Designing a minibinder for an SseB N-terminal domain

A protein surface that mixes oily side chains with charged ones poses an awkward chemical problem. A binder has to cover the oily parts closely, while giving any polar group it buries a partner to replace the water it loses. The surface here belongs to an SseB protein N-terminal domain-containing protein from Actinomycetes, and the binder is a 71-residue miniprotein. All structures and binding effects described here come from computation, and none is a laboratory measurement.

Target: MSSPDSGRPLPHSLDAPADDGLPDPGLEQAIGEWATASGDTSGHQRAVIEAFRIARLYVPAVSPERDRIGMVALRREDGMTAIALFTSIDRLTAWKPEARPLPHLGSVVAAMAKEDGHTMCVIDIDGPITATLPIEAILAD

Starting binder: PVRLRFDFDEAAYNASEREIKREIRREFRELRRGGRRPRTVELVIDGRLARDPEALEFFFRILPFALRLAQ

The predicted pose of the binder on its target:
Amino acid sequence: MSSPDSGRPLPHSLDAPADDGLPDPGLEQAIGEWATASGDTSGHQRAVIEAFRIARLYVPAVSPERDRIGMVALRREDGMTAIALFTSIDRLTAWKPEARPLPHLGSVVAAMAKEDGHTMCVIDIDGPITATLPIEAILAD
Amino acid sequence: PVRLRFDFDEAAYNASEREIKREIRREFRELRRGGRRPRTVELVIDGRLARDPEALEFFFRILPFALRLAQ
Repeated sequence: MSSPDSGRPLPHSLDAPADDGLPDPGLEQAIGEWATASGDTSGHQRAVIEAFRIARLYVPAVSPERDRIGMVALRREDGMTAIALFTSIDRLTAWKPEARPLPHLGSVVAAMAKEDGHTMCVIDIDGPITATLPIEAILAD
Repeated sequence: PVRLRFDFDEAAYNASEREIKREIRREFRELRRGGRRPRTVELVIDGRLARDPEALEFFFRILPFALRLAQ
């Protein structure tokens, strides 16, 4: 899949920035504002979801060799499962140093996770702010 | 590509590593009889254990074993 910007010249930029392993700024700001909000936070949650859809997230993987990939999901006592995601390589590495960070667009990874039967995304386990988002909300229009 | 899911709750964490590997072999034996060889294995762990470094290390030790069975 080509990006919407590939093949189209920009007045001030030749291409998208290279992946630097750092948190997407829009998502980072939206999560931070949601975490400090009080009262009705529905608008803050909506802002996080919108930012998530267009942000790059990291999936923790284990790939000891060749073309095999092992991935980790989380389960709650009621049986609900969630995909674990990280906003940055450093946050993923802090959680599990051996895990390989696989970059994915947020909207794409949410669709994949739904296909696998997950209902939630858990973002930045043990990070400065851990966020949880419903996959159905991410995929809704 | 076929995805396999192994759920690890607190009871699985408390079971011996040998018993868990035997369960994993049983699951892969069923898939192999169907002619499938998955490229991706997903290990589902209890979310409370995802913040426990010893539990996390145990589950990440199991994951390469499951991947070898997928070969």

The model cannot place the starting binder on the target with confidence. Each candidate carries a few swaps in the binder and is compared with the parent sequence, meaning the best design so far.

1. The first candidate swaps V to I at position 44, in the second strand, and A to I at position 70, in the terminal loop. The predicted effect is negative. Both add hydrophobic bulk, but neither version docks reliably, so contacts cannot explain the difference.

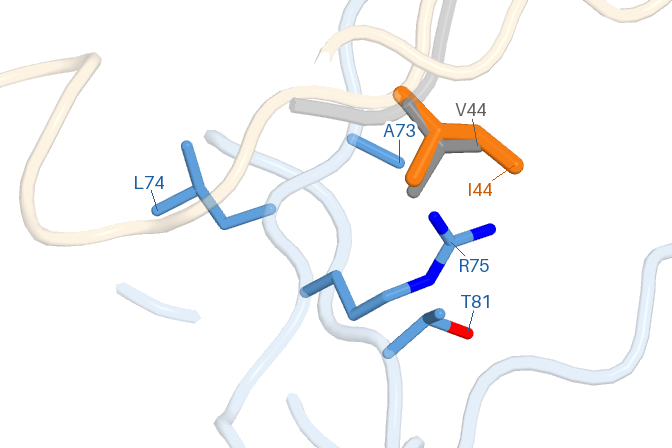
V to I at binder position 44 near target A73, L74, R75 and T81, with the old side chain gray, the new one orange and target residues blue. Here and below, any dashes link polar atoms that lie close in one sampled model; a bond that most other predictions lack is treated as absent in the text.

2. With R to K at loop position 39 and A to F at position 50 in the third helix, predicted affinity decreases. One swap keeps a positive charge and the other adds a ring, but the binder's placement stays uncertain.

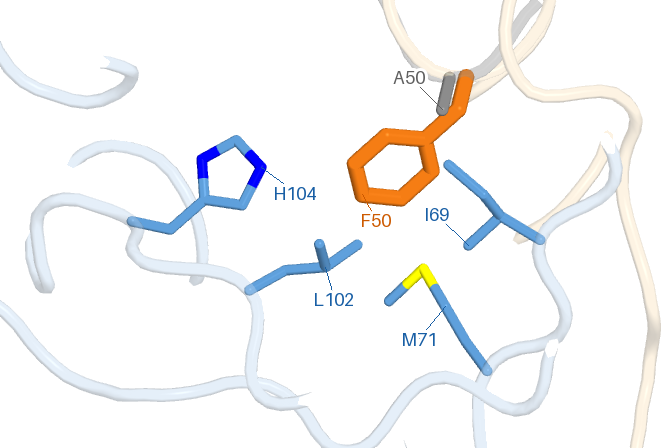
A to F at position 50 with target I69, M71, L102 and H104, the old binder overlaid on the new pose.

3. Next come L to A at position 43 and V to I at position 44, with L to F at position 63 in the fourth helix. The modelled interaction gets weaker, again without dependable contacts to interpret.

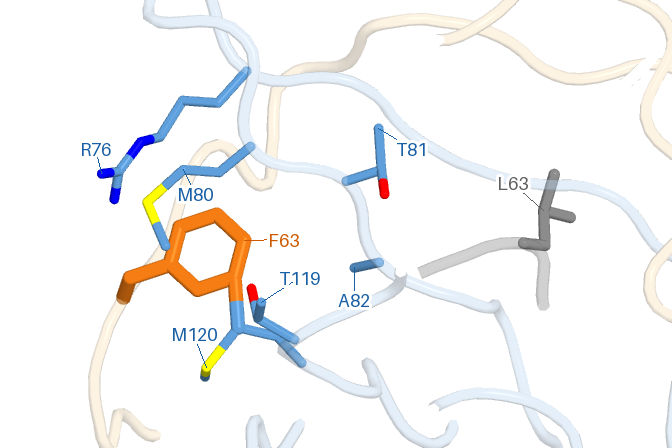
L to F at position 63 with target R76, M80, T81 and A82, the old binder overlaid on the new pose.

4. Swapping R to Y at position 3, in the first strand, and L to A at positions 56 and 67 makes the binder less likely to bind, by the model. The fourth helix loses hydrophobic surface, and no clear binding mode appears.

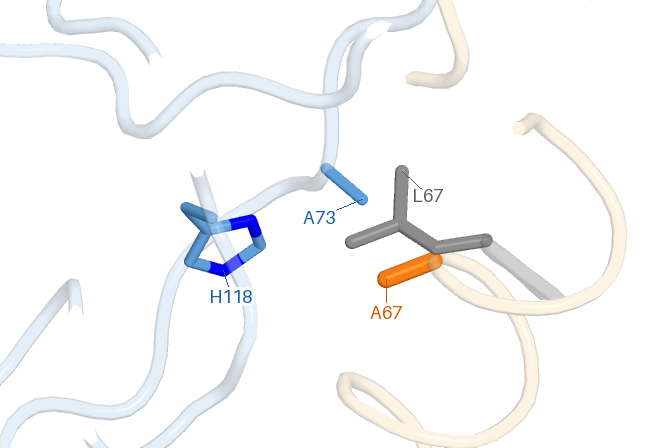
L to A at position 67 with target A73 and H118, the old binder overlaid on the new pose.

5. In the third helix, G to A at position 47 and R to K at position 48 have a negative predicted effect. These modest changes leave the docking unresolved, and the starting binder remains the parent sequence.

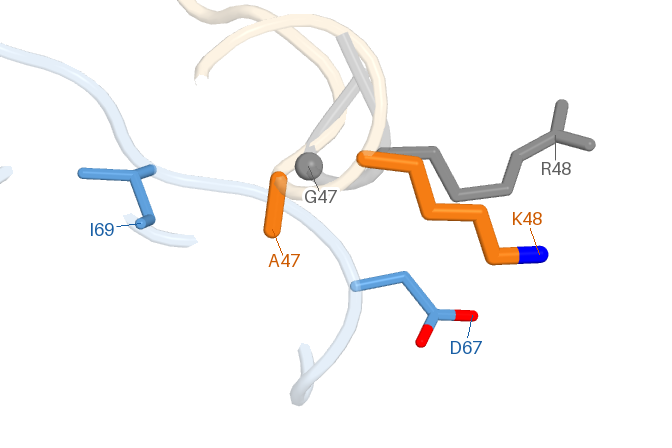
G to A at position 47 and R to K at position 48 with target D67 and I69, the old binder overlaid on the new pose.

6. This candidate combines L to I at position 43 with G to W at position 47. Predicted affinity increases sharply, and a defined interface appears. Binder I43 forms backbone hydrogen bonds with target M71 and A73, pairing strand with strand. Binder W47 bonds to the backbone of target R75 and rests against R75 and R76. Isoleucine favors strands and tryptophan offers a broad face to arginine side chains, so either could help. Both go into the new parent sequence.

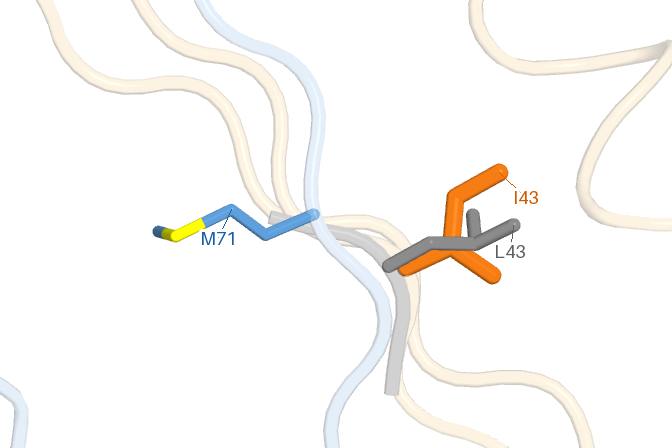
L to I at position 43, beside target M71.

7. With A to Y at position 50 and R to W at position 51, the modelled interaction gets much weaker. In the parent sequence, A50 nestles against target L74 and hydrogen-bonds through its backbone to target W95, while R51 forms a salt bridge with target D126. The candidate has no reliable placement, possibly because the rings crowd a close fit and remove a useful charge.

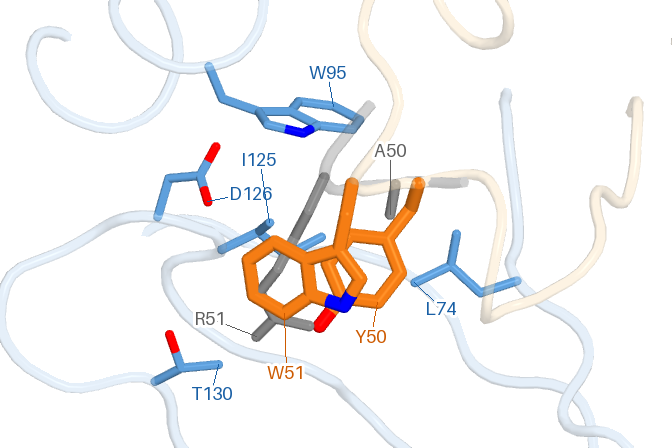
A to Y at position 50 and R to W at position 51, with target L74, W95, I125 and D126.

8. The swaps are P to E at position 38, E to N at position 42 and I to W at position 43, and the predicted effect is negative. Position 38 loses its faint contact with target R68. Binder N42 avoids the old repulsion from target D116, but gives up a hydrogen bond to target H118 and contact with A73. W43 keeps its backbone bonds, so those do not require isoleucine. The loss of the backbone bond from binder R39 to target I69 may also contribute.

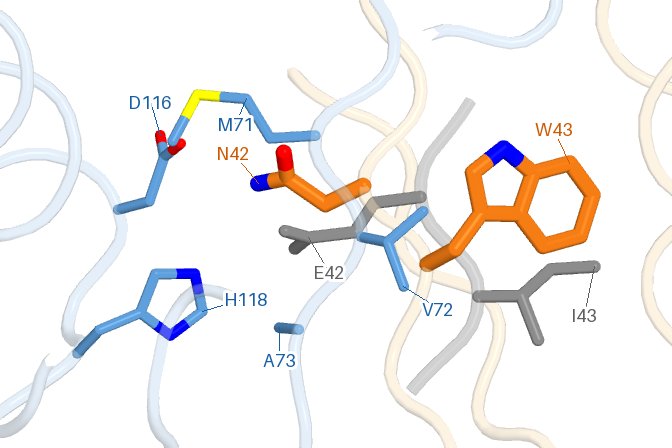
I to W at position 43 and E to N at position 42, with target M71, A73, D116 and H118.

9. A candidate with R to F at position 3, V to S at position 41 and F to W at position 60 is far less likely to bind, by the model. Its docking becomes uncertain. Previously, R3 made a salt bridge with target D116, V41 paired with the backbone of target I69 and M71, and F60 sat among target V62, V72, W95 and K96. The lost charge, a less stable strand or an oversized ring could each be responsible.

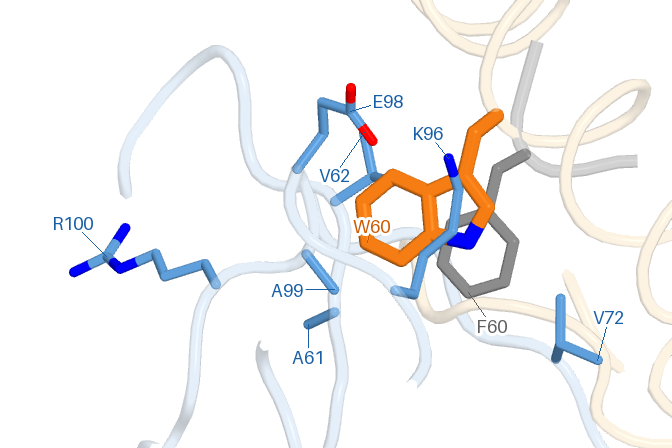
F to W at position 60 with target V62, V72 and K96, the variant overlaid on the earlier design's pose.

10. After D to Q at position 9, I to V at position 43 and L to R at position 67, predicted affinity decreases steeply. The defined interface disappears. Binder D9 only grazed target R75, and valine should still suit the paired strand. L67, however, lay against target P64, R68 and I69, where arginine may be both repelled and costly to bury. It is a plausible culprit, though untested alone.

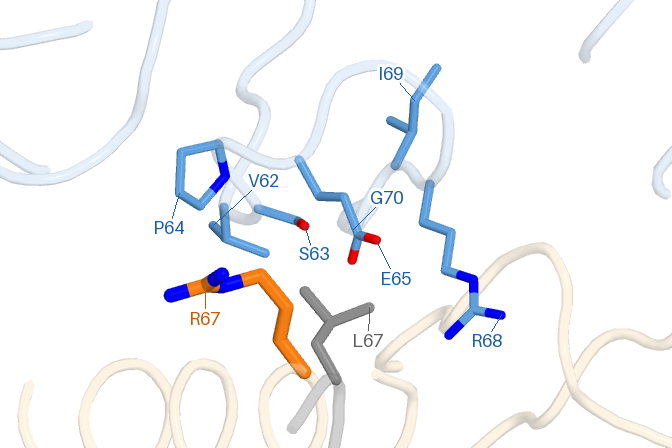
L to R at position 67, with target V62, P64, R68 and I69.

11. Here the swaps are A to T at position 12, I to A at position 43 and W to G at position 47. The predicted effect is strongly negative, and the model can no longer place the binder. A12 had no lasting target contact, so the likelier cause is losing the strand-favoring I43, the W47 ring against target R75 and R76, or both.

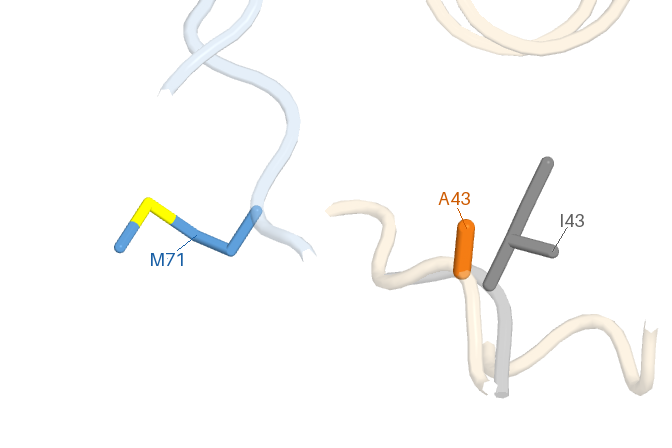
I to A at position 43, beside target M71.

12. Combining T to S at position 40, V to I at position 44 and A to I at position 70 makes the modelled interaction stronger. Binder S40 only brushes target I69, I44 keeps its contacts with target A73 and R75, and I70 now leans on target R68. Elsewhere, binder R5 gains a salt bridge with target D116 and W47 reaches target V122, although R39 loses its bonds to target D67 and I69. The same isoleucines fared poorly in candidate 1, so they may need an established interface, or S40 may matter. All three swaps enter the parent sequence.

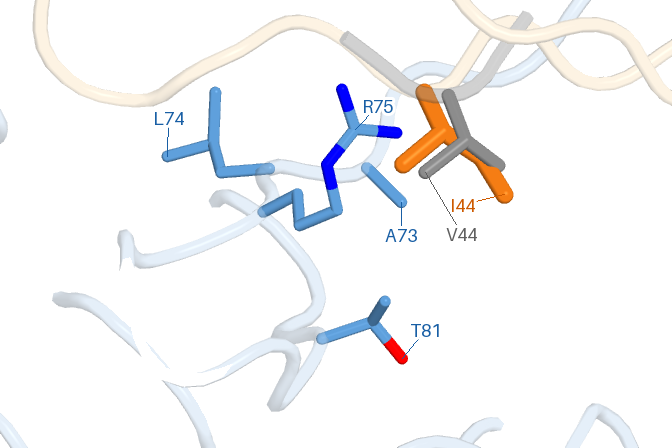
V to I at position 44, with target A73, L74, R75 and T81.

13. Swapping R to Y at position 5 and E to R at position 57 leaves the binder much less likely to bind, by the model. No dependable pose survives. Binder R5 had paired with target D116, and E57 with target K96. Although E57 also sat near the like-charged target E98, any relief from that repulsion seems outweighed by the lost salt bridges.

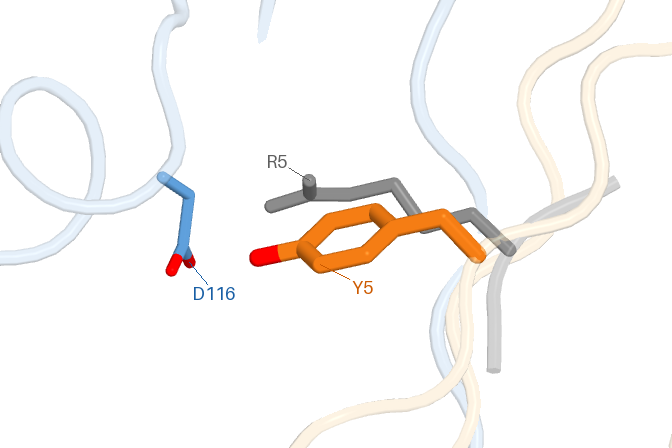
R to Y at position 5, beside target D116.

14. With I to V at position 45 and A to T at position 50, predicted affinity decreases greatly. The docking is again unresolved. I45 had paired with the backbone of target A73 and R75, and A50 had hydrogen-bonded to target W95. Valine may underfill its space, or branched threonine may disturb the helix. Every larger residue tried at position 50 accompanies a predicted loss, though always alongside another swap.

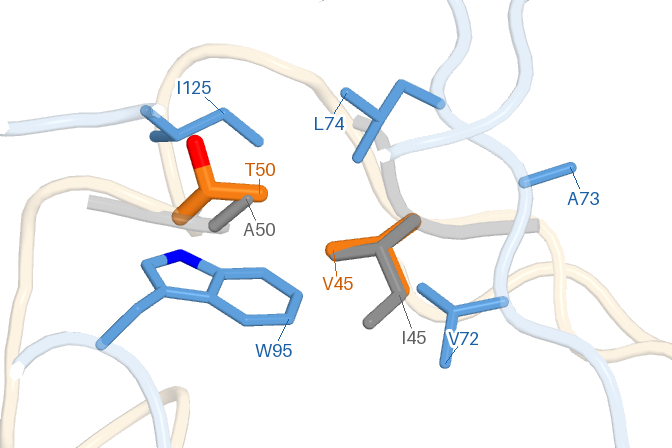
I to V at position 45 and A to T at position 50, with target V72, A73, L74 and W95.

15. For D to P at position 46 and P to Y at position 64, the predicted effect is positive. Position 46 still only skims target R75, but Y64 meets target V62, where proline made no lasting contact. Removing a proline may also steady the fourth helix. Binder R39 regains its backbone bond to target I69, while I44 reaches target T81 and I45 touches target V72. Both swaps are carried forward.

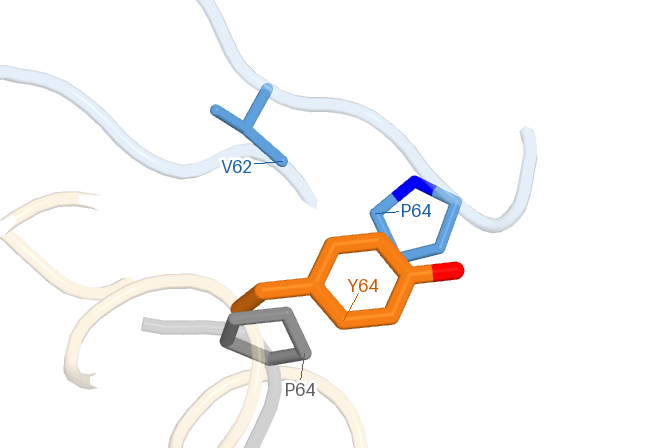
P to Y at position 64, with target V62 and P64.

16. Swapping R to Q at position 3 and D to A at position 7, both in the first strand, leaves predicted affinity essentially unchanged. Their respective salt bridges to target D116 and R75 fade to glancing contacts, while binder R5 settles against D116. These charge pairs may add little because water competes for them, or R5 may compensate. The parent sequence stays.

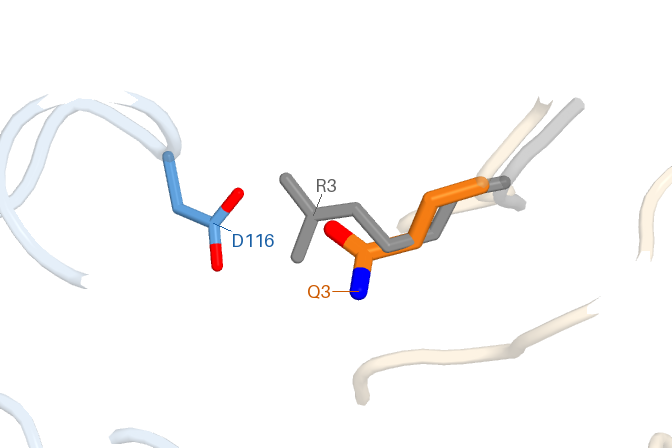
R to Q at position 3, beside target D116.

The best design is candidate 15, which has a confidently modelled interface and is predicted to bind far better than the start. It carries the swaps from candidates 6, 12 and 15.

Final binder: PVRLRFDFDEAAYNASEREIKREIRREFRELRRGGRRPRSVEIIIPWRLARDPEALEFFFRILYFALRLIQ

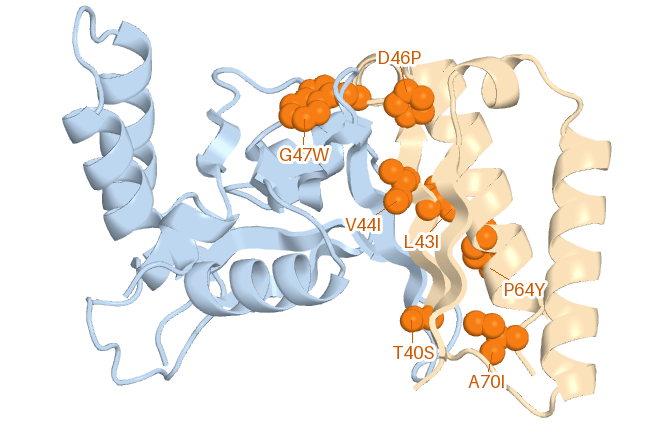
The final complex, with the target pale blue, the binder pale orange and side chains that differ from the start as orange spheres.

The predictions favor a binder that lays a strand along target residues 69 to 75, with backbone hydrogen bonds from binder positions 39, 41, 43, 45 and 47. The preferred side chains are branched and hydrophobic at V41, I43, I44 and I45, followed by a broad ring at W47 against target R75, R76 and V122. Position 50 appears best kept small beside target L74 and W95. On the fourth helix, hydrophobic or aromatic L56, F60, L63, Y64 and L67 cover the target patch around V62, V72, W95 and I69, with I70 against target R68.

Among the charges, the predictions favor keeping binder R5 near target D116, R51 near target D126 and E57 near target K96, while R3 and D7 look dispensable together. They caution against smaller residues in the paired strand, glycine at position 47, extra bulk at 50 or 60, and positive charge at 57 or 67. Because the swaps come in groups, each of these single-position preferences remains an inference.